# Mutations of a minibinder against a Hyphomicrobiales NUDIX domain-containing protein

A tryptophan at the very end of the target chain marked the binding site on this NUDIX domain-containing protein from Hyphomicrobiales. The site also took in a cluster of glutamates, several loops and an alanine-rich helix near the N-terminus. The binder had 89 residues and three helices.

Target sequence: MNDGLRTPGLAMRLAFRAAMFAARYSRWMLLGVRGIVLDEAQGVFLVRHSYVAGWHLPGGGVEVGETVHDALARELAEEGNIVVDGAPVLHGVFFNRTLANRDHIAVFLVRGFHQTAARLPDREIADCGFFPLDRLPEGTTQPVRARLAEAIEGAPAAASW

Starting binder: SIVGVILNEAEAKFFINYRLSEFKKLFLKKYPTKEAEELFNKFAKVAFDKIMEVDKERGGKLTSKQTDKLFLREFMKFVGAYVDYKASQ

Predicted starting complex, target first:
Amino acid sequence: MNDGLRTPGLAMRLAFRAAMFAARYSRWMLLGVRGIVLDEAQGVFLVRHSYVAGWHLPGGGVEVGETVHDALARELAEEGNIVVDGAPVLHGVFFNRTLANRDHIAVFLVRGFHQTAARLPDREIADCGFFPLDRLPEGTTQPVRARLAEAIEGAPAAASW
Amino acid sequence: SIVGVILNEAEAKFFINYRLSEFKKLFLKKYPTKEAEELFNKFAKVAFDKIMEVDKERGGKLTSKQTDKLFLREFMKFVGAYVDYKASQ
Repeated sequence: MNDGLRTPGLAMRLAFRAAMFAARYSRWMLLGVRGIVLDEAQGVFLVRHSYVAGWHLPGGGVEVGETVHDALARELAEEGNIVVDGAPVLHGVFFNRTLANRDHIAVFLVRGFHQTAARLPDREIADCGFFPLDRLPEGTTQPVRARLAEAIEGAPAAASW
Repeated sequence: SIVGVILNEAEAKFFINYRLSEFKKLFLKKYPTKEAEELFNKFAKVAFDKIMEVDKERGGKLTSKQTDKLFLREFMKFVGAYVDYKASQ
């Protein structure tokens, strides 16, 4: 059976539905989460994606039907094999200039957690791990450095990412 | 309201590539540089492979709606990483 056969009607219907769905997504892509996963002995958990240079805090977008805590737990599990054991503490909500210029990032401090296994590299995550706060890897991005400095020193959170 | 449909393998590949094309246009409208295009193309390969792997794990039964949700999730991660990268330039 030739399941790969395309017809103009099917392809056109899918393209139309996708375009309408994408337009809706631009209106609610307003909120992401990131975690400062901090261990006193090992430091902070950072990730490096395969497609962009730099070390980042783990995180991602909040999806329909999720709380910010749901999204945080999901992303930490996916990107770090990290299970949240306690209640994360909201550090701040930061304006982020992205595609829509109305995105915000909720940043949580996570001290209660355990890692189920080392997170091995794959096609999306080129590297990840815990880094001492006084020896962050080269290429740790400026927003990450700013958020860590605020959290560690107890300084007021900035308004922007 | 958009109704999700189950996509066979060829339909899923077509759908994902179409969505990648549309999101590439959206991304490059805001970030119209050769570097941004090259990074998007790297992301696109990673996202395509990841979504096809999930589809295989679910027995090839992802709907178009589920596929689009996964794609948007990956796209949002890419945009966030790109913005962080540019902030460090």

All structures and outcomes here were computed, and none was measured in a laboratory. Each trial mutated the template, meaning the best binder up to that point.

## L39S

Following L39S, the complex was predicted to be more stable, and the mutation was kept. Leu39, in binder helix 2, had rested against target Val52. Serine instead hydrogen-bonded to the backbone of target Tyr51, while binder Tyr82 took up contact with Val52. A small hydroxyl probably suited the backbone of this loop.

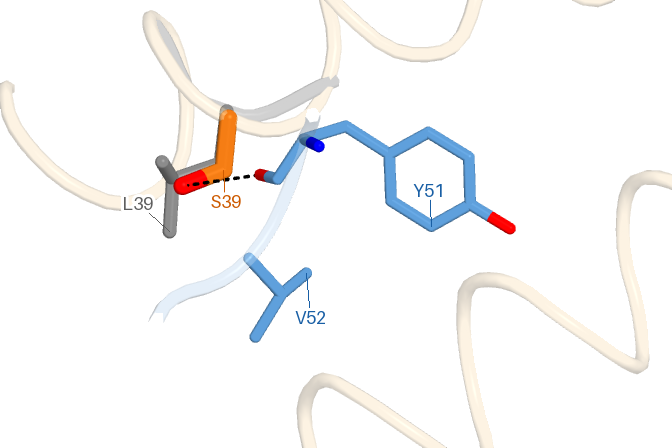
L39S beside target Tyr51 and Val52, with the old side chain gray, the new one orange and target residues blue. These views use one predicted model apiece and draw its polar contacts as dashes; the text follows the consensus of the predictions, so the two can differ.

## S64V

With S64V, predicted affinity stayed about where it was, and the template was unchanged. Ser64, in binder helix 3, had no consistent partner, whereas valine met target Ala19. Binder Leu26 lost contact with target Leu99, which may have offset the gain.

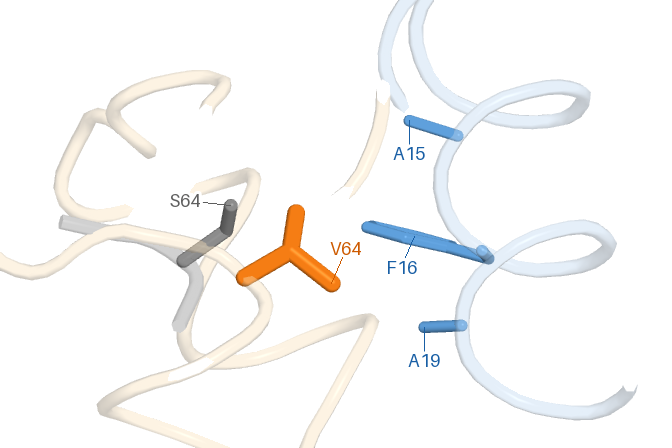
S64V with target Ala15, Phe16 and Ala19.

## Y18W

Y18W left the modelled binder about as potent at binding as the template and was not kept. Tyr18, in binder helix 1, had lain against target Met20. Tryptophan only grazed target Phe16, which lost its contact with binder Phe14. The larger ring appeared to add no useful packing.

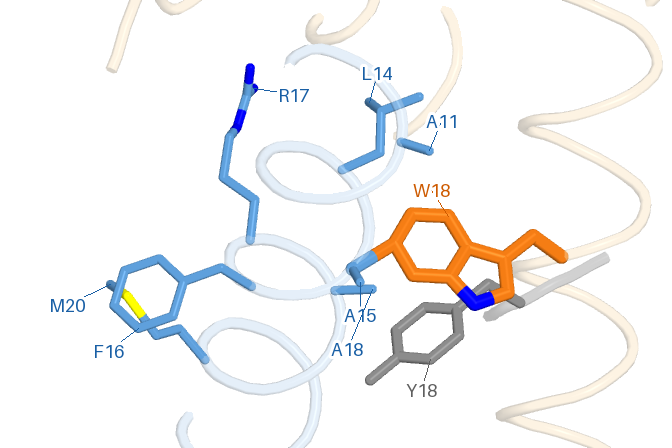
Y18W with target residues including Phe16 and Met20.

## Y18A

The binder with Y18A was expected to bind more avidly and became the template. Alanine gave up target Met20 and only brushed Leu14, Ala15 and Ala18, but the binder shifted position. Its Phe14 and Phe15 left target Phe16, its Ile6 backbone hydrogen-bonded to target Arg6, and its Asn8 and Ala10 engaged target Gly4. Removing the bulky ring probably allowed this better fit.

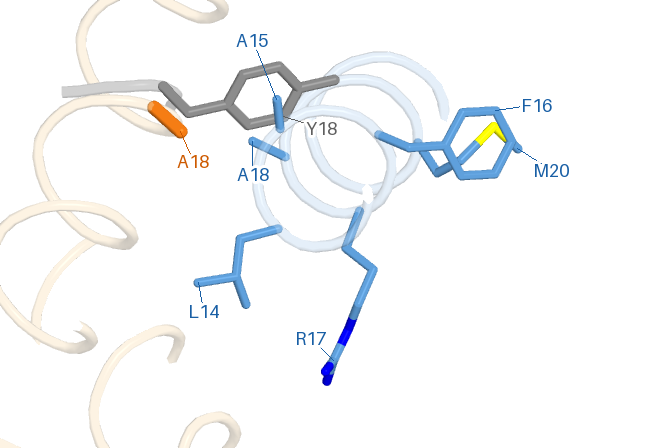
Y18A with target residues including Leu14, Ala15, Ala18 and Met20.

## D84L

Under D84L, predicted affinity went down sharply, and the mutation was rejected. Asp84, in binder helix 3, had formed a salt bridge with target Arg34 and hydrogen bonds with His56 and Trp161. Leucine offered only packing, against target Arg34, Ile105 and Trp161. Binder Lys69 and Lys77 also lost salt bridges to target Glu63 and Glu79, respectively. This polar pocket appeared to need the carboxylate.

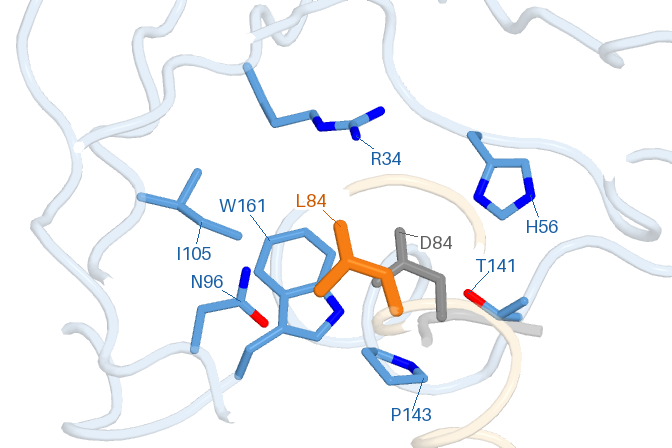
D84L among target residues including Arg34, His56, Ile105 and Trp161.

## V3D and S64V

Following V3D and S64V together, the modelled complex was more stable, and both were carried forward. In the binder's N-terminal loop, Asp3 formed a salt bridge with target Arg17, where valine had made no lasting contact. Binder Val64 packed against the same arginine, replacing the hydrogen bond that serine now made. Binder Leu7, Leu72 and Met76 also gained hydrophobic contacts. S64V alone had been neutral, but that was before the binder shifted, so neither mutation could be given sole credit.

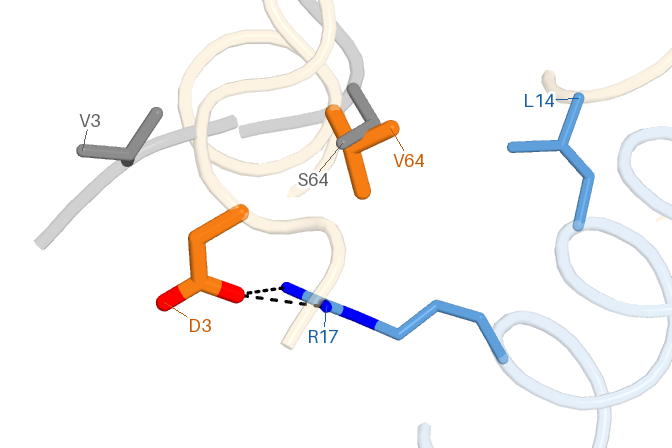
V3D and S64V with target Leu14 and Arg17.

## A81Y

With A81Y, computed affinity hardly moved, and alanine was retained. Ala81, in binder helix 3, had touched target Val52 and His56. Tyrosine kept these partners, reached target Arg34 and His49, and hydrogen-bonded to the backbone of Leu57 and Gly59. Binder Lys77 lost packing against target His49 and Glu79, so the ring may have gained contacts at its neighbour's expense.

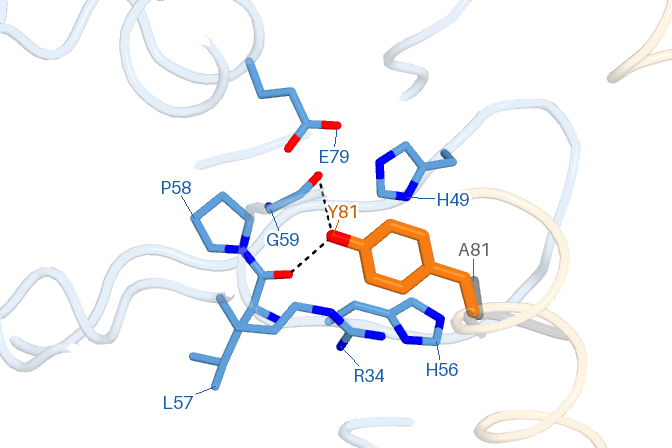
A81Y among target residues including Arg34, His49, His56, Leu57 and Gly59.

## E22K

E22K left predicted binding potency about equal to the template's and was not adopted. Glu22, in binder helix 1, had lain against target Ala18 and Ala19. Lysine kept only Ala19, and helix 3 lost some packing. The charge reversal probably mattered little because these partners were uncharged.

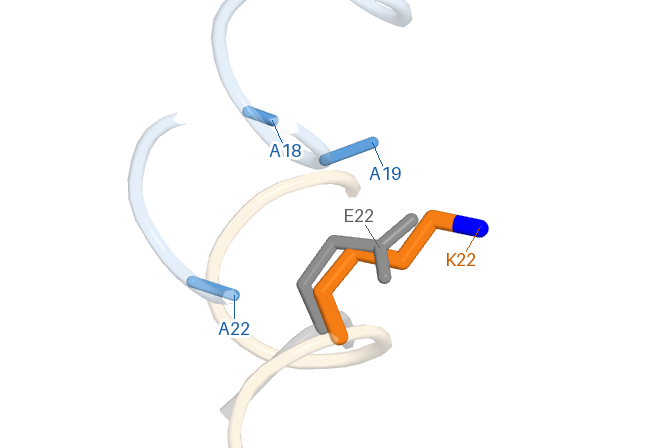
E22K with target Ala18, Ala19 and Ala22.

## G80S

The binder with G80S was expected to bind about as avidly as the template, which stood. Gly80, in binder helix 3, had scarcely reached target Arg34 and Asn96, whereas serine hydrogen-bonded to Arg34. Binder Lys30 and Asp84 also gained hydrogen bonds, but its Leu72 and Arg73 lost packing, suggesting an even trade.

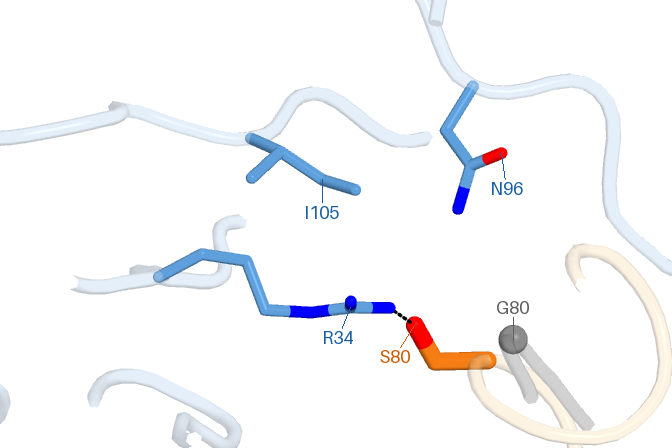
G80S with target Arg34, Asn96 and Ile105.

## E22Y

Under E22Y, modelled affinity held roughly steady, and glutamate was retained. Tyrosine met the same target residues, Ala18 and Ala19, while packing was both gained and lost elsewhere. Together with E22K, this suggested that several kinds of long side chain could cover these alanines.

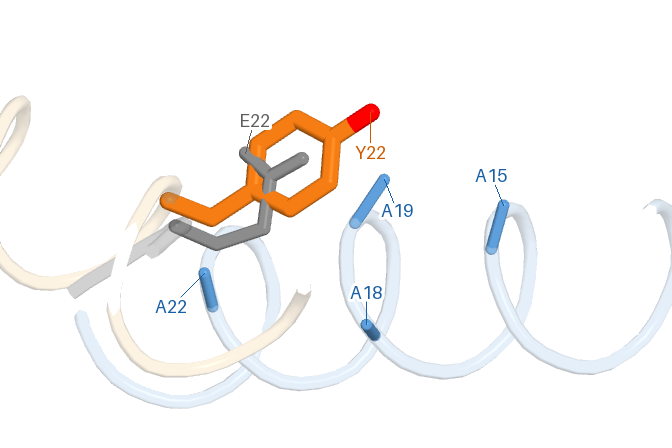
E22Y with target Ala15, Ala18, Ala19 and Ala22.

## D49A

Following D49A, the predicted complex was about equally stable, and the template was unchanged. Asp49, in binder helix 2, had formed a salt bridge with target Arg123, against which alanine merely packed. The ion pair apparently contributed little, as is common where water competes for the charges.

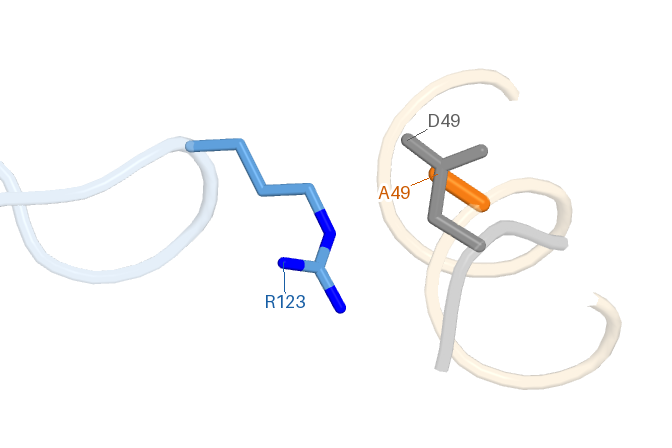
D49A beside target Arg123.

## R73G

With R73G, expected affinity remained much the same, and the mutation was not kept. Arg73, in binder helix 3, had touched target Gly61 and paired with Glu63, but also lay near the positive charge of target Arg74. Glycine made no persistent contact. Losing an attraction and a repulsion together may have cancelled out.

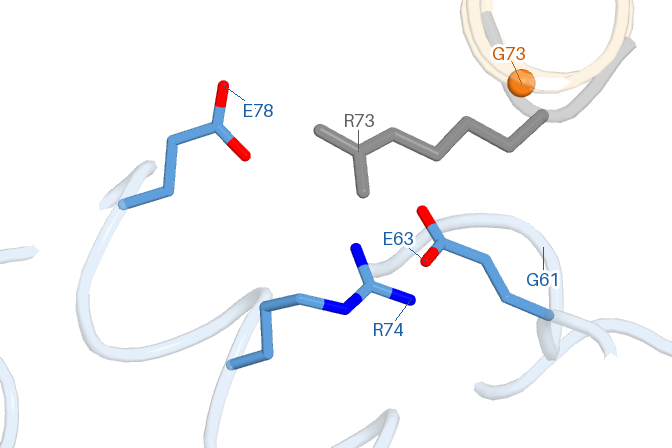
R73G with target Gly61, Glu63, Arg74 and Glu78.

## E11S

E11S gave a binder of similar predicted binding potency and was set aside. Glu11, in binder helix 1, had packed against target Leu5 and Leu10, which serine only skimmed. Binder Asn8 lost its hydrogen bond to target Gly4, while binder Asp84 regained one to target His56, possibly compensating.

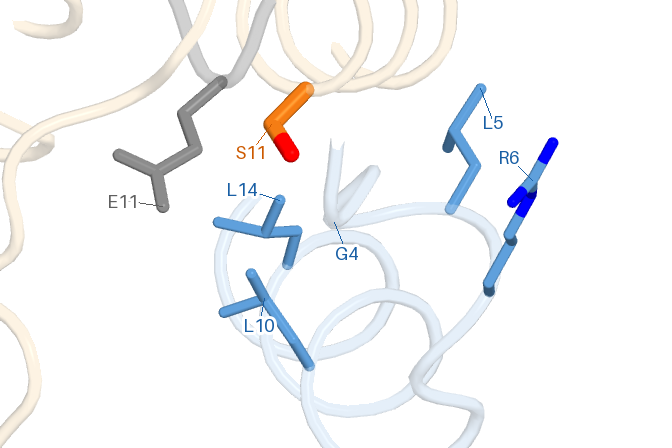
E11S with target Gly4, Leu5, Arg6, Leu10 and Leu14.

## R19D

The binder with R19D was predicted to bind more avidly and became the template. Both side chains, in binder helix 1, lay against target Phe21, so the direct contact did not explain the gain. Elsewhere, binder Asp84 hydrogen-bonded to target His56, and binder Val46 and Ala87 met target Arg123 and Pro143, although some packing on the target's N-terminal helix was lost. A negative charge may have better suited that helix, which carried several arginines.

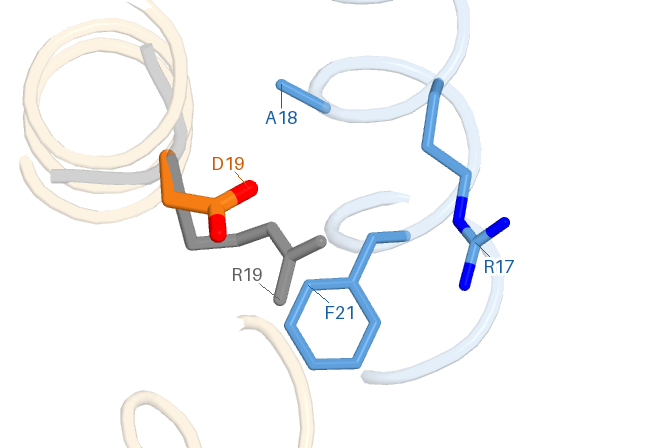
R19D with target Arg17, Ala18 and Phe21.

## D3Y and F14Y

Under D3Y and F14Y together, computed affinity went down, and neither was kept. Binder Tyr3 replaced the salt bridge to target Arg17 with packing on that residue and hydrogen bonds to it and Arg24. Tyr14, in binder helix 1, exchanged target Leu5 for Met1 and hydrogen-bonded to the Ala11 backbone. Binder Val64 also lost contact with Arg17. Loss of the charge pair was a plausible cause, but neither mutation was tested alone.

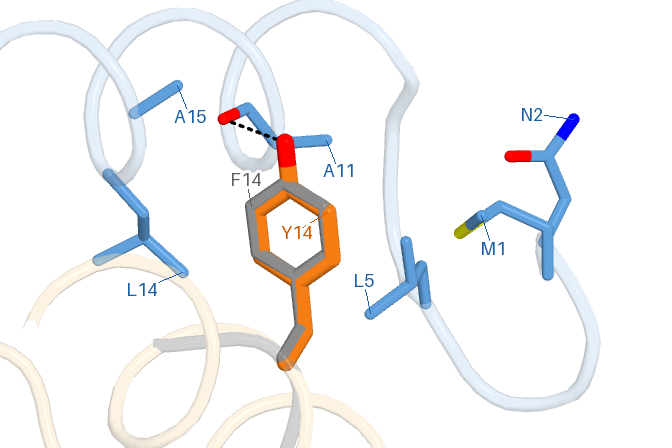
F14Y with target residues including Met1, Leu5, Ala11 and Leu14.

## The best design: V3D, Y18A, R19D, L39S and S64V

The template reached with R19D was the best of the series. It ranked far above the starting binder, and its interface was predicted with confidence.

Final binder: SIDGVILNEAEAKFFINADLSEFKKLFLKKYPTKEAEESFNKFAKVAFDKIMEVDKERGGKLTVKQTDKLFLREFMKFVGAYVDYKASQ

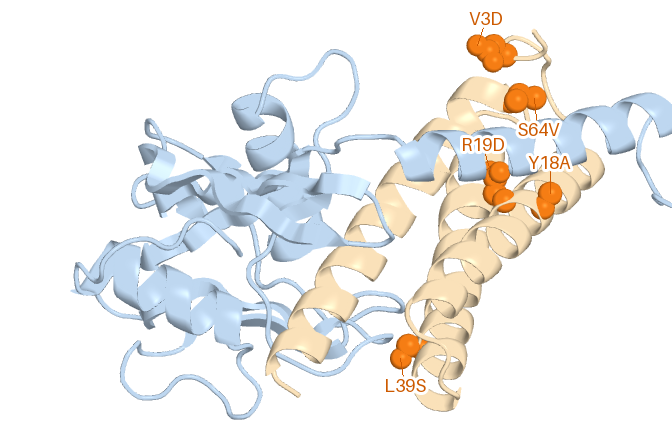
The final complex, with the target pale blue, the binder pale orange and side chains that differ from the start as orange spheres.

## What the predictions favored

The clearest preference was for aspartate at binder position 84, facing target Arg34, His56 and Trp161. The predictions also favored a small hydrogen-bonding residue at 39, a small side chain at 18, and aspartate over arginine at 19. Around target Arg17, they favored an acid at binder position 3 combined with valine at 64.

Other contacts supported the modelled interface but were never varied. Binder Lys50 and Lys77 paired with the target's glutamate cluster, binder Phe43 and Phe78 lay against target Tyr51, and binder Phe15 and Phe23 covered the target's N-terminal helix.

Binder positions 11, 22, 49, 73, 80 and 81 tolerated the substitutions tried without benefit, even where contacts were added. The predictions argued against a hydrophobic replacement at 84, a bulky aromatic at 18, and tyrosines at 3 and 14 together.